# Designing a minibinder against a cyanobacterial GSKIP domain

The target is a GSKIP domain-containing protein from Cyanobacteriota.

Target sequence: MLEVTTIKQTALNYLLSDLEVFPDHHHLFEVVGATCFDNNECMVNISIVGLVGKYWNVFVDSNTGEVLPGCEFNTDGQDLNEPHQYSHLPDYLNQLLDRLTAEEVIRQIRRR

Starting binder sequence: MPKHFMLMVLEIDEKTKKRRLVKTLKDGIPTEEEAEAEAERAAERVFAENPGDGDPIIETAAGNTEVKISARLKRDGKPVVLSVVARRVK

In silico complex, binder last:
């Protein structure tokens, strides 16, 4: 098993790349925690500083460091139709969060 | 430290194989026996709350480190796998 610190950093780096986060904004993302399972997978929980109830779960193979398919955004679901504006985030991150939140609400409505 | 199980709901898009953590239902379940019971109860509720088009195909896989109860569903003709998983934390 890789060290947990390595697994956390691997997951964080993957998410930052997948979301195309500019290097100057990497500090806005934080690893909240990681849970490693006996099936050789670790689930890494990542959030943005100051956000409540919005996070990602990244699954990493604990032996190889391979990131499993999907960067899985989740929200505890404030069901609002208006854009979210976090004053500490650049516009492109606010727009990203609005899009991801809207997509997750649609999945929760179960119209697929 | 004592080993414990985490109970989760995962959703898998059969086409892309991408998995999504829908939610964590419970953490710190102390025994395999209790984890299995919790997974069975949760699966009944989760599948009832998340119906597809027609009858789902239910599969159960139980092992020392994981109990997984999966429903293969169709939603608007698209195949989705919804899994309730109790998995042992290392």

All structures and outcomes here are computed predictions, not assay measurements.

## Design 1: R19I and R87E

Binder R19 (strand 2) and R87 (strand 5) both form salt bridges with target E41. R19 also touches target F59, and R87 target F37 and N39. What happens with isoleucine and glutamate in their places?

Result: Predicted binding is greatly reduced, and no reliable complex emerges. Removing both bridges while putting a negative charge near target E41 is a plausible cause. The starting binder remains the parent sequence.

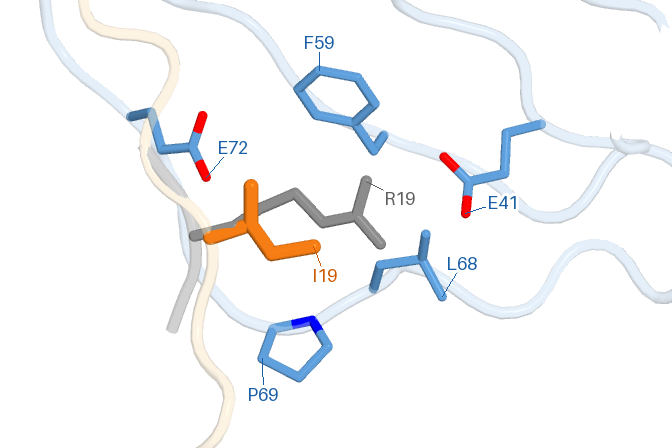
R19I overlaid on the parent pose near target E41, F59 and P69, with the old side chain gray, the new orange and target residues blue. In every panel, a dashed line is a polar contact in that particular model; only those that persist from model to model count as bonds in the text.

## Design 2: K23L and K78R

Neither binder K23 (strand 2) nor K78 (strand 5) touches the target consistently. Does it matter if they become leucine and arginine?

Result: Predicted binding is essentially unchanged, probably because the new residues also stay off the interface. Neither edit is kept.

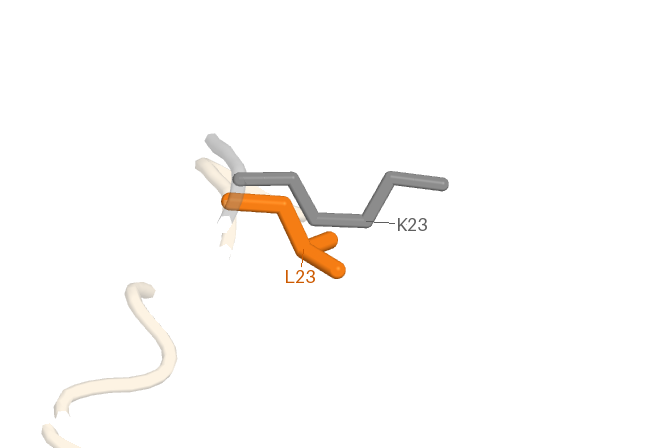
K23L, with no target residue near enough to show.

## Design 3: T24I and E49P

Binder T24 (strand 2) has no lasting target contact, and loop residue E49 only grazes target R110. What do isoleucine and proline do here?

Result: The pair is predicted to improve binding and enters the parent sequence. I24 brushes target M43, while P49 has no regular partner. Elsewhere, binder E11 gains a salt bridge with target R111, and binder N50 and R75 hydrogen-bond to the backbone of target R112 and R111, respectively. Either edit may act indirectly, settling the binder against the target's C-terminal end.

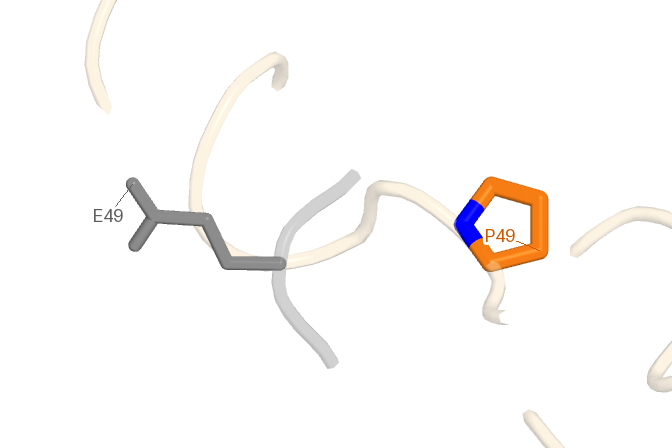
E49P, with the old binder overlaid on the new pose.

## Design 4: M6S and E11Q

On strand 1, binder M6 rests against target T35 and F37, and E11 pairs with target R111. How do serine and glutamine compare?

Result: Predicted binding falls sharply, and the binder cannot be placed with confidence. Serine offers the target's aromatic ring little nonpolar surface, and glutamine cannot form a salt bridge, so either loss could be responsible. Both edits are dropped.

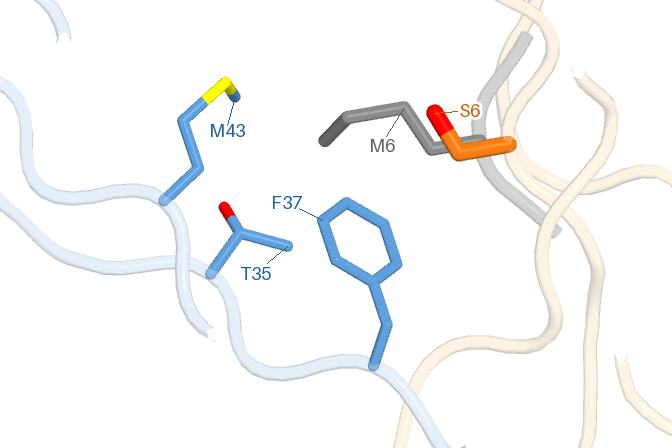
M6S beside target T35, F37 and M43.

## Design 5: K18R and V89Y

Binder K18 (strand 2) lies against target P69 and G70, and loop residue V89 against target T35 and F37. What follows from enlarging them to arginine and tyrosine?

Result: The edits are predicted to impair binding and are not kept. Both residues retain their partners, and R18 adds a salt bridge with target E72. However, binder N50 and R75 lose their hydrogen bonds to the target backbone, and binder K90 leaves target M1. These losses may outweigh the local gain.

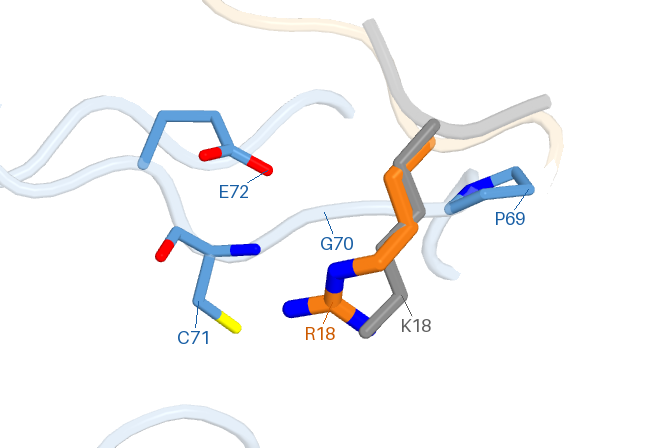
K18R beside target P69, G70, C71 and E72.

## Design 6: R20D and V89M

Binder R20 (strand 2) forms a salt bridge with target E72 and touches target R107, close to the positive charges of both R107 and target R111. Binder V89 meets target T35 and F37. What if they become aspartate and methionine?

Result: Predicted binding is far weaker, with no dependable arrangement of the complex, so the parent sequence stays. Aspartate may be too short for this site and repelled by target E72, though V89M could contribute.

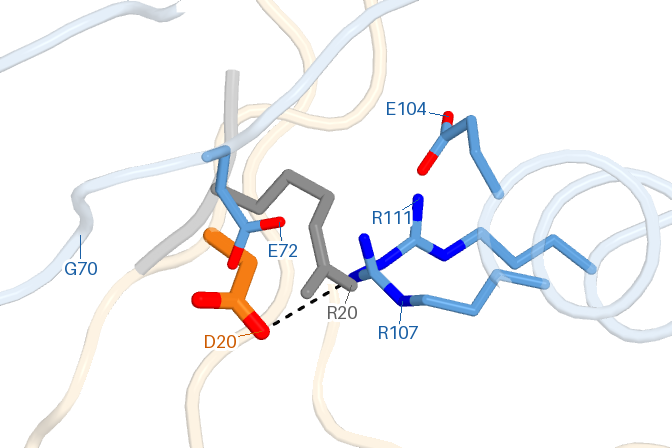
R20D among target E72, E104, R107 and R111.

## Design 7: N50W

Binder N50, in a loop, hydrogen-bonds to the backbone of target R112. How does tryptophan fare there?

Result: Predicted binding is reduced, and N50 stays. W50 keeps the bond and leans on target R112, while binder K3 gains a salt bridge with target D38. Binder R75, however, trades its hydrogen bond to the backbone of target R111 for contact with target R110. The bulky ring probably disturbs the neighboring fit.

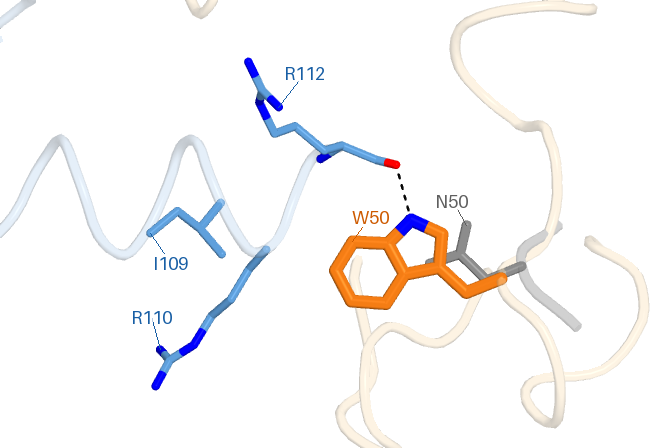
N50W beside target I109, R110 and R112.

## Design 8: G54E and R87S

Binder G54 sits in a loop without a regular target partner. Binder R87 touches target F37 and N39 and bridges to target E41. What do you expect from glutamate at 54 and serine at 87?

Result: Predicted binding is improved, and both edits are carried forward. E54 stays off the interface, S87 touches only target F37, and binder E66 gains a hydrogen bond to target N39. The smaller serine may make room for that bond, although neither edit is tested alone. The salt bridge from position 87 appears dispensable.

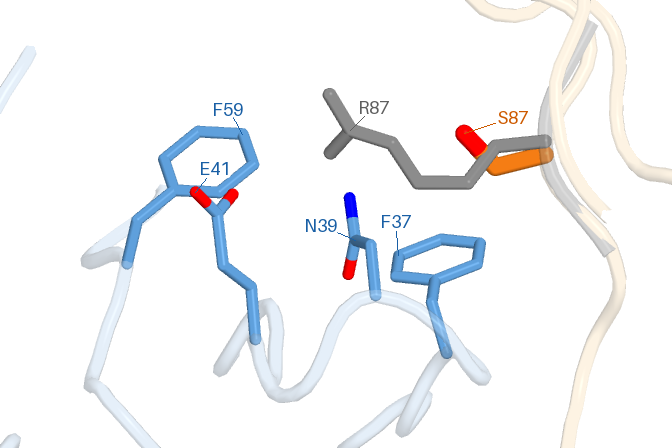
R87S beside target F37, N39, E41 and F59.

## Design 9: K18P and R75W

Binder K18 contacts target P69 and G70, while R75 (strand 4) hydrogen-bonds to the backbone of target R111. What comes of proline and tryptophan here?

Result: This pair is predicted to impair binding severely and is discarded. P18 only skims target P69, G70 and E72, and W75 touches target R111 without the hydrogen bond. Binder E11 loses its packing against R111, and binder N50 its bond to target R112. Proline may distort the strand, or tryptophan may crowd the target's C-terminal end.

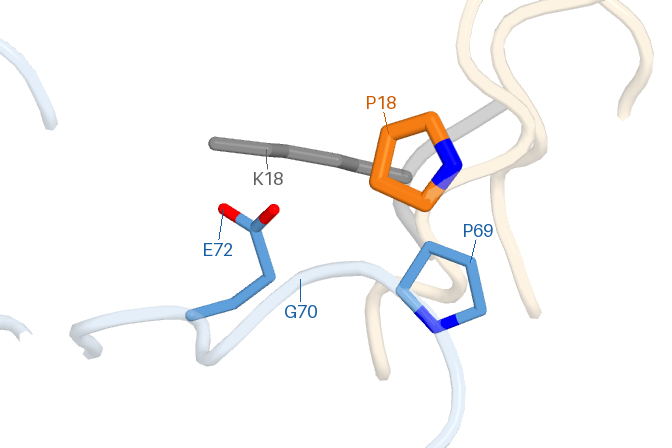
K18P beside target P69, G70 and E72.

## Design 10: K18T and R88N

Binder R88 (strand 5) holds target D38 through packing, a salt bridge and a hydrogen bond between backbones. Suppose it becomes asparagine, while K18, against target P69 and G70, becomes threonine. How does the complex respond?

Result: Predicted binding drops steeply, and the parent sequence is retained. The binder shifts, leaving T18 on target P69 and N88 just grazing target A34 and T35. Binder L10 and R19 replace M6 against target F37, and binder E11 loses its packing against target R111. Losing the hold on D38 may let the binder slide, though K18T could share responsibility.

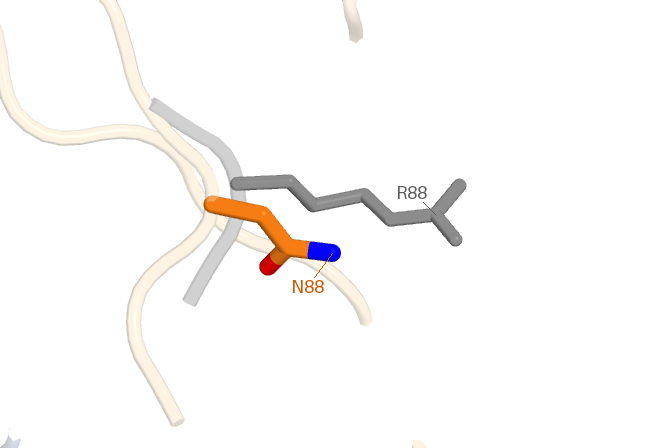
R88N, with the old binder overlaid on the new pose.

## Design 11: R19G and R20Q

Binder R19 bridges to target E41, touches F59 and shares a backbone hydrogen bond with P69. Binder R20 now bridges to target E72 and E104, close to target R107 and R111. What happens with glycine at 19 and glutamine at 20?

Result: Predicted binding is much poorer, and the binder's placement is uncertain, so the pair is rejected. Glycine removes the side chain that reaches target E41 and F59 and may loosen the strand, but this design alone cannot separate the edits.

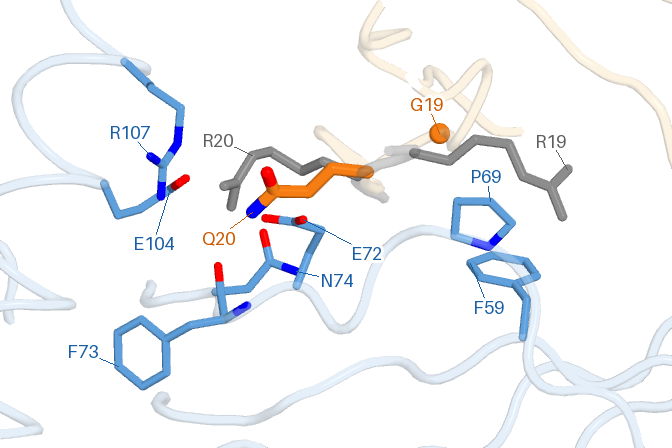
R19G and R20Q overlaid on the parent pose near target F59, P69, E72, E104 and R107.

## Design 12: R20Q

Binder R20 still sits between the target's acidic E72 and E104 and basic R107 and R111. What does glutamine do when binder R19 is left in place?

Result: Predicted binding is greatly improved, and Q20 joins the parent sequence. It keeps contact with target E72 and R107 and hydrogen-bonds to target E104, R107, R111 and the backbone of F73. Binder L21 also reaches target F59.

A neutral amide both donates and accepts hydrogen bonds, so it probably suits this mixture of charges without the repulsion arginine meets. That points to R19G as the likely source of the loss in design 11.

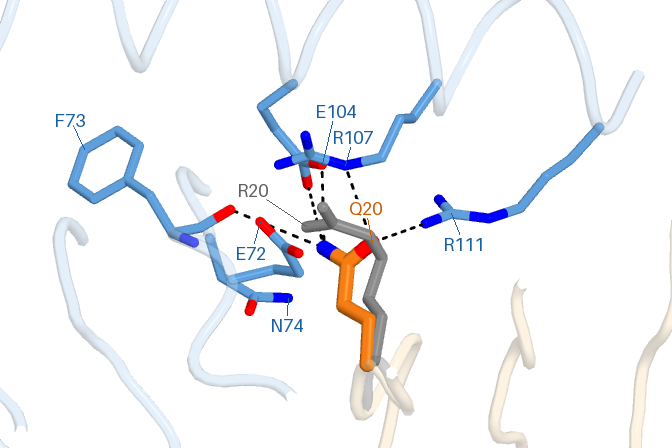
R20Q among target E72, F73, E104, R107 and R111.

## Design 13: E11I and S87T

Binder E11 lies against target R111 in a salt bridge, and S87 touches target F37. How do isoleucine and threonine perform in these roles?

Result: The edits are predicted to impair binding greatly, leaving no trustworthy model of the complex, and neither is kept. Isoleucine cannot pair with the target arginine's charge, a plausible cause, although threonine's extra methyl group could also interfere.

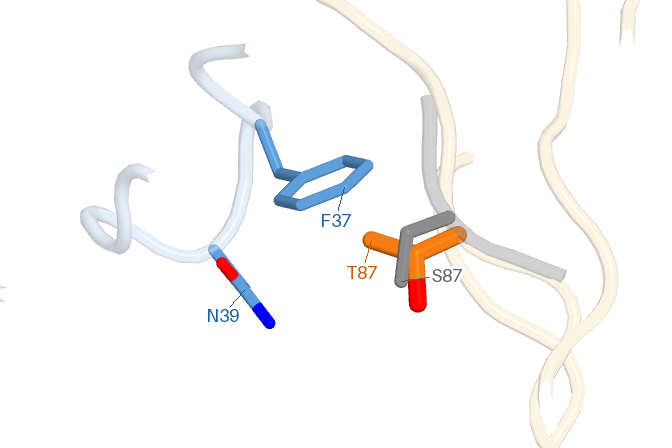
S87T beside target F37 and N39.

## Design 14: M6I and Q20N

Binder M6 touches target F37, and Q20 hydrogen-bonds to target F73, E104, R107 and R111. What if each becomes a chemical relative, isoleucine and asparagine respectively?

Result: Predicted binding is reduced, so the parent sequence stands. I6 still meets target F37. N20 touches target E72 but exchanges the earlier hydrogen bonds for a bond to target N74, and binder L21 loses target F59. Asparagine, a methylene shorter, probably cannot span the site, though M6I may play a part.

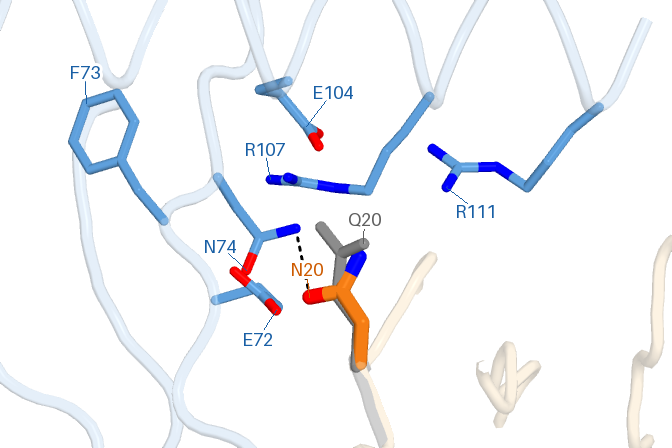
Q20N among target E72, F73, N74, E104, R107 and R111.

## Design 15: K17S

Binder K17 (strand 2) makes glancing contact with target P69. What is the effect of serine?

Result: Predicted binding stays about the same, and the edit is not adopted. S17 brushes P69 just as lightly, suggesting that the lysine contributes little.

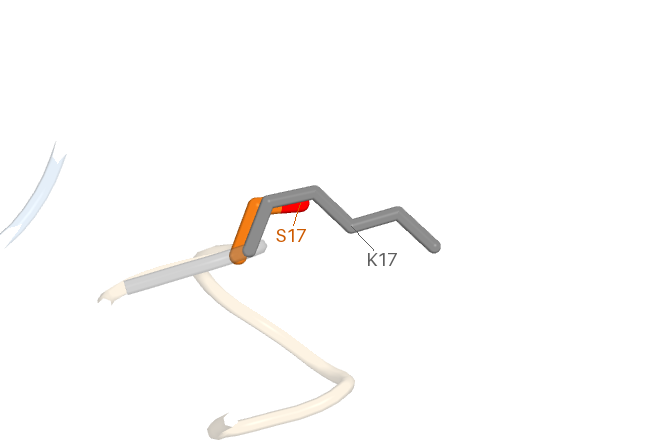
K17S, with no target residue near enough to show.

## Design 16: M8H and E11R

Binder M8 (strand 1) nestles against target F37 and M43, while E11 pairs with target R111. What do histidine and arginine bring?

Result: A large loss of binding is predicted, with no credible placement of the binder, and both edits are set aside. Histidine puts a polar ring on a nonpolar patch, and arginine faces target R111 with a like charge. Either could explain the loss.

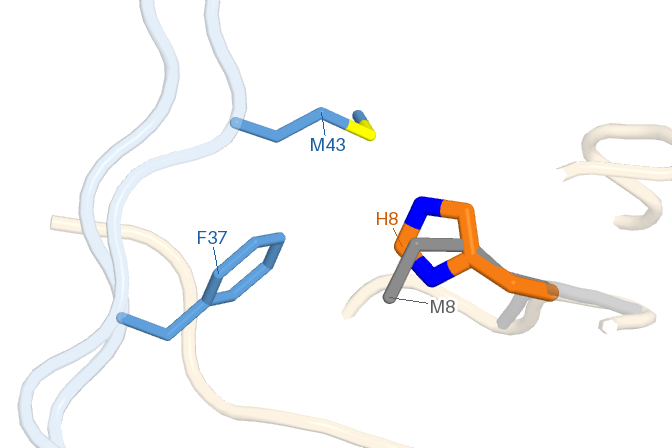
M8H overlaid on the parent pose beside target F37 and M43.

## Design 17: Q20E and R75W

Binder Q20 bonds to target F73, E104, R107 and R111, and binder R75 rests on R111 and bonds to its backbone. Where do glutamate and tryptophan lead?

Result: Predicted binding is sharply reduced, and neither edit is kept. E20 touches target G70 and E72 and bonds to the backbone of target C71 and E72, near the latter's negative charge. W75 keeps only the packing against R111. Binder E11 and L21 lose packing against target R111 and M43, respectively, and binder N50 loses its bond to target R112. Repulsion and tryptophan's bulk may both contribute.

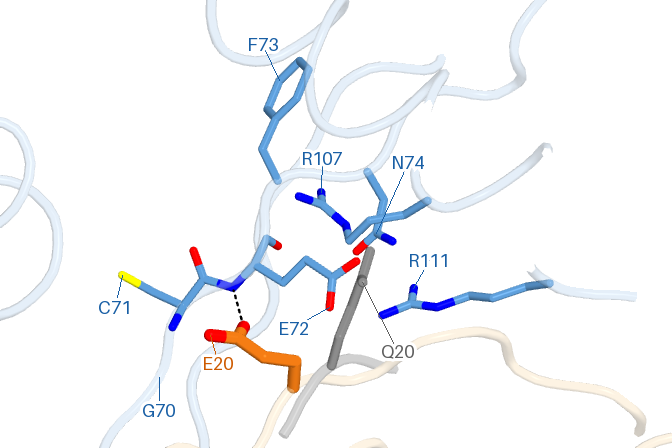
Q20E among target G70, C71, E72, R107 and R111.

## The final sequence and what the target wants

Design 12 is the best overall, with predicted binding far better than at the start. It carries R20Q, T24I, E49P, G54E and R87S.

Final binder sequence: MPKHFMLMVLEIDEKTKKRQLVKILKDGIPTEEEAEAEAERAAERVFAPNPGDEDPIIETAAGNTEVKISARLKRDGKPVVLSVVASRVK

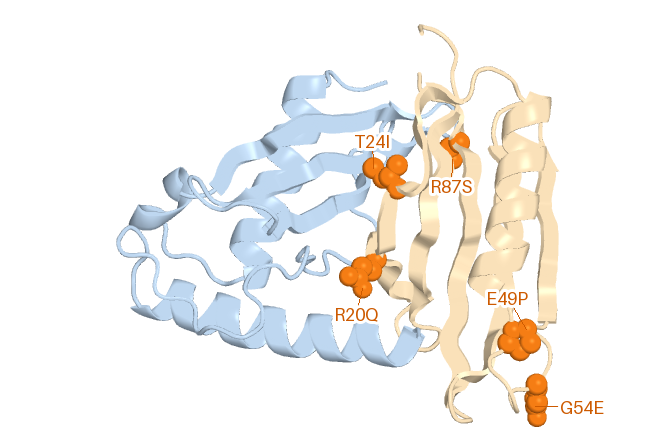
The final complex, with the target pale blue, the binder pale orange and side chains that differ from the start as orange spheres.

The predictions most clearly favor glutamine at binder position 20, where a neutral side chain of sufficient reach can hydrogen-bond to target E104, R107 and R111. Arginine does much less well, and designs with asparagine, aspartate or glutamate lose ground, each alongside another edit.

Around target F37, M43 and F59, the favored design supplies nonpolar side chains through binder M6, M8, L21 and V89, with a small serine at 87. Complementary charges flank that patch: binder R19 meets target E41, binder R88 meets target D38, and binder E11 meets target R111. Binder K18 covers target P69 and G70, while binder N50 and R75 hydrogen-bond to the target's C-terminal backbone. These preferences are less certain, since most rest on paired edits or modelled contacts alone.

The predictions argue against polar residues at binder positions 6 and 8, removing the charges at 11, 19 or 88, proline at 18 or glycine at 19, and tryptophan at 50 or 75. They favor edits that preserve the surrounding hydrogen bonds, because a new local contact can come with a poorer fit overall.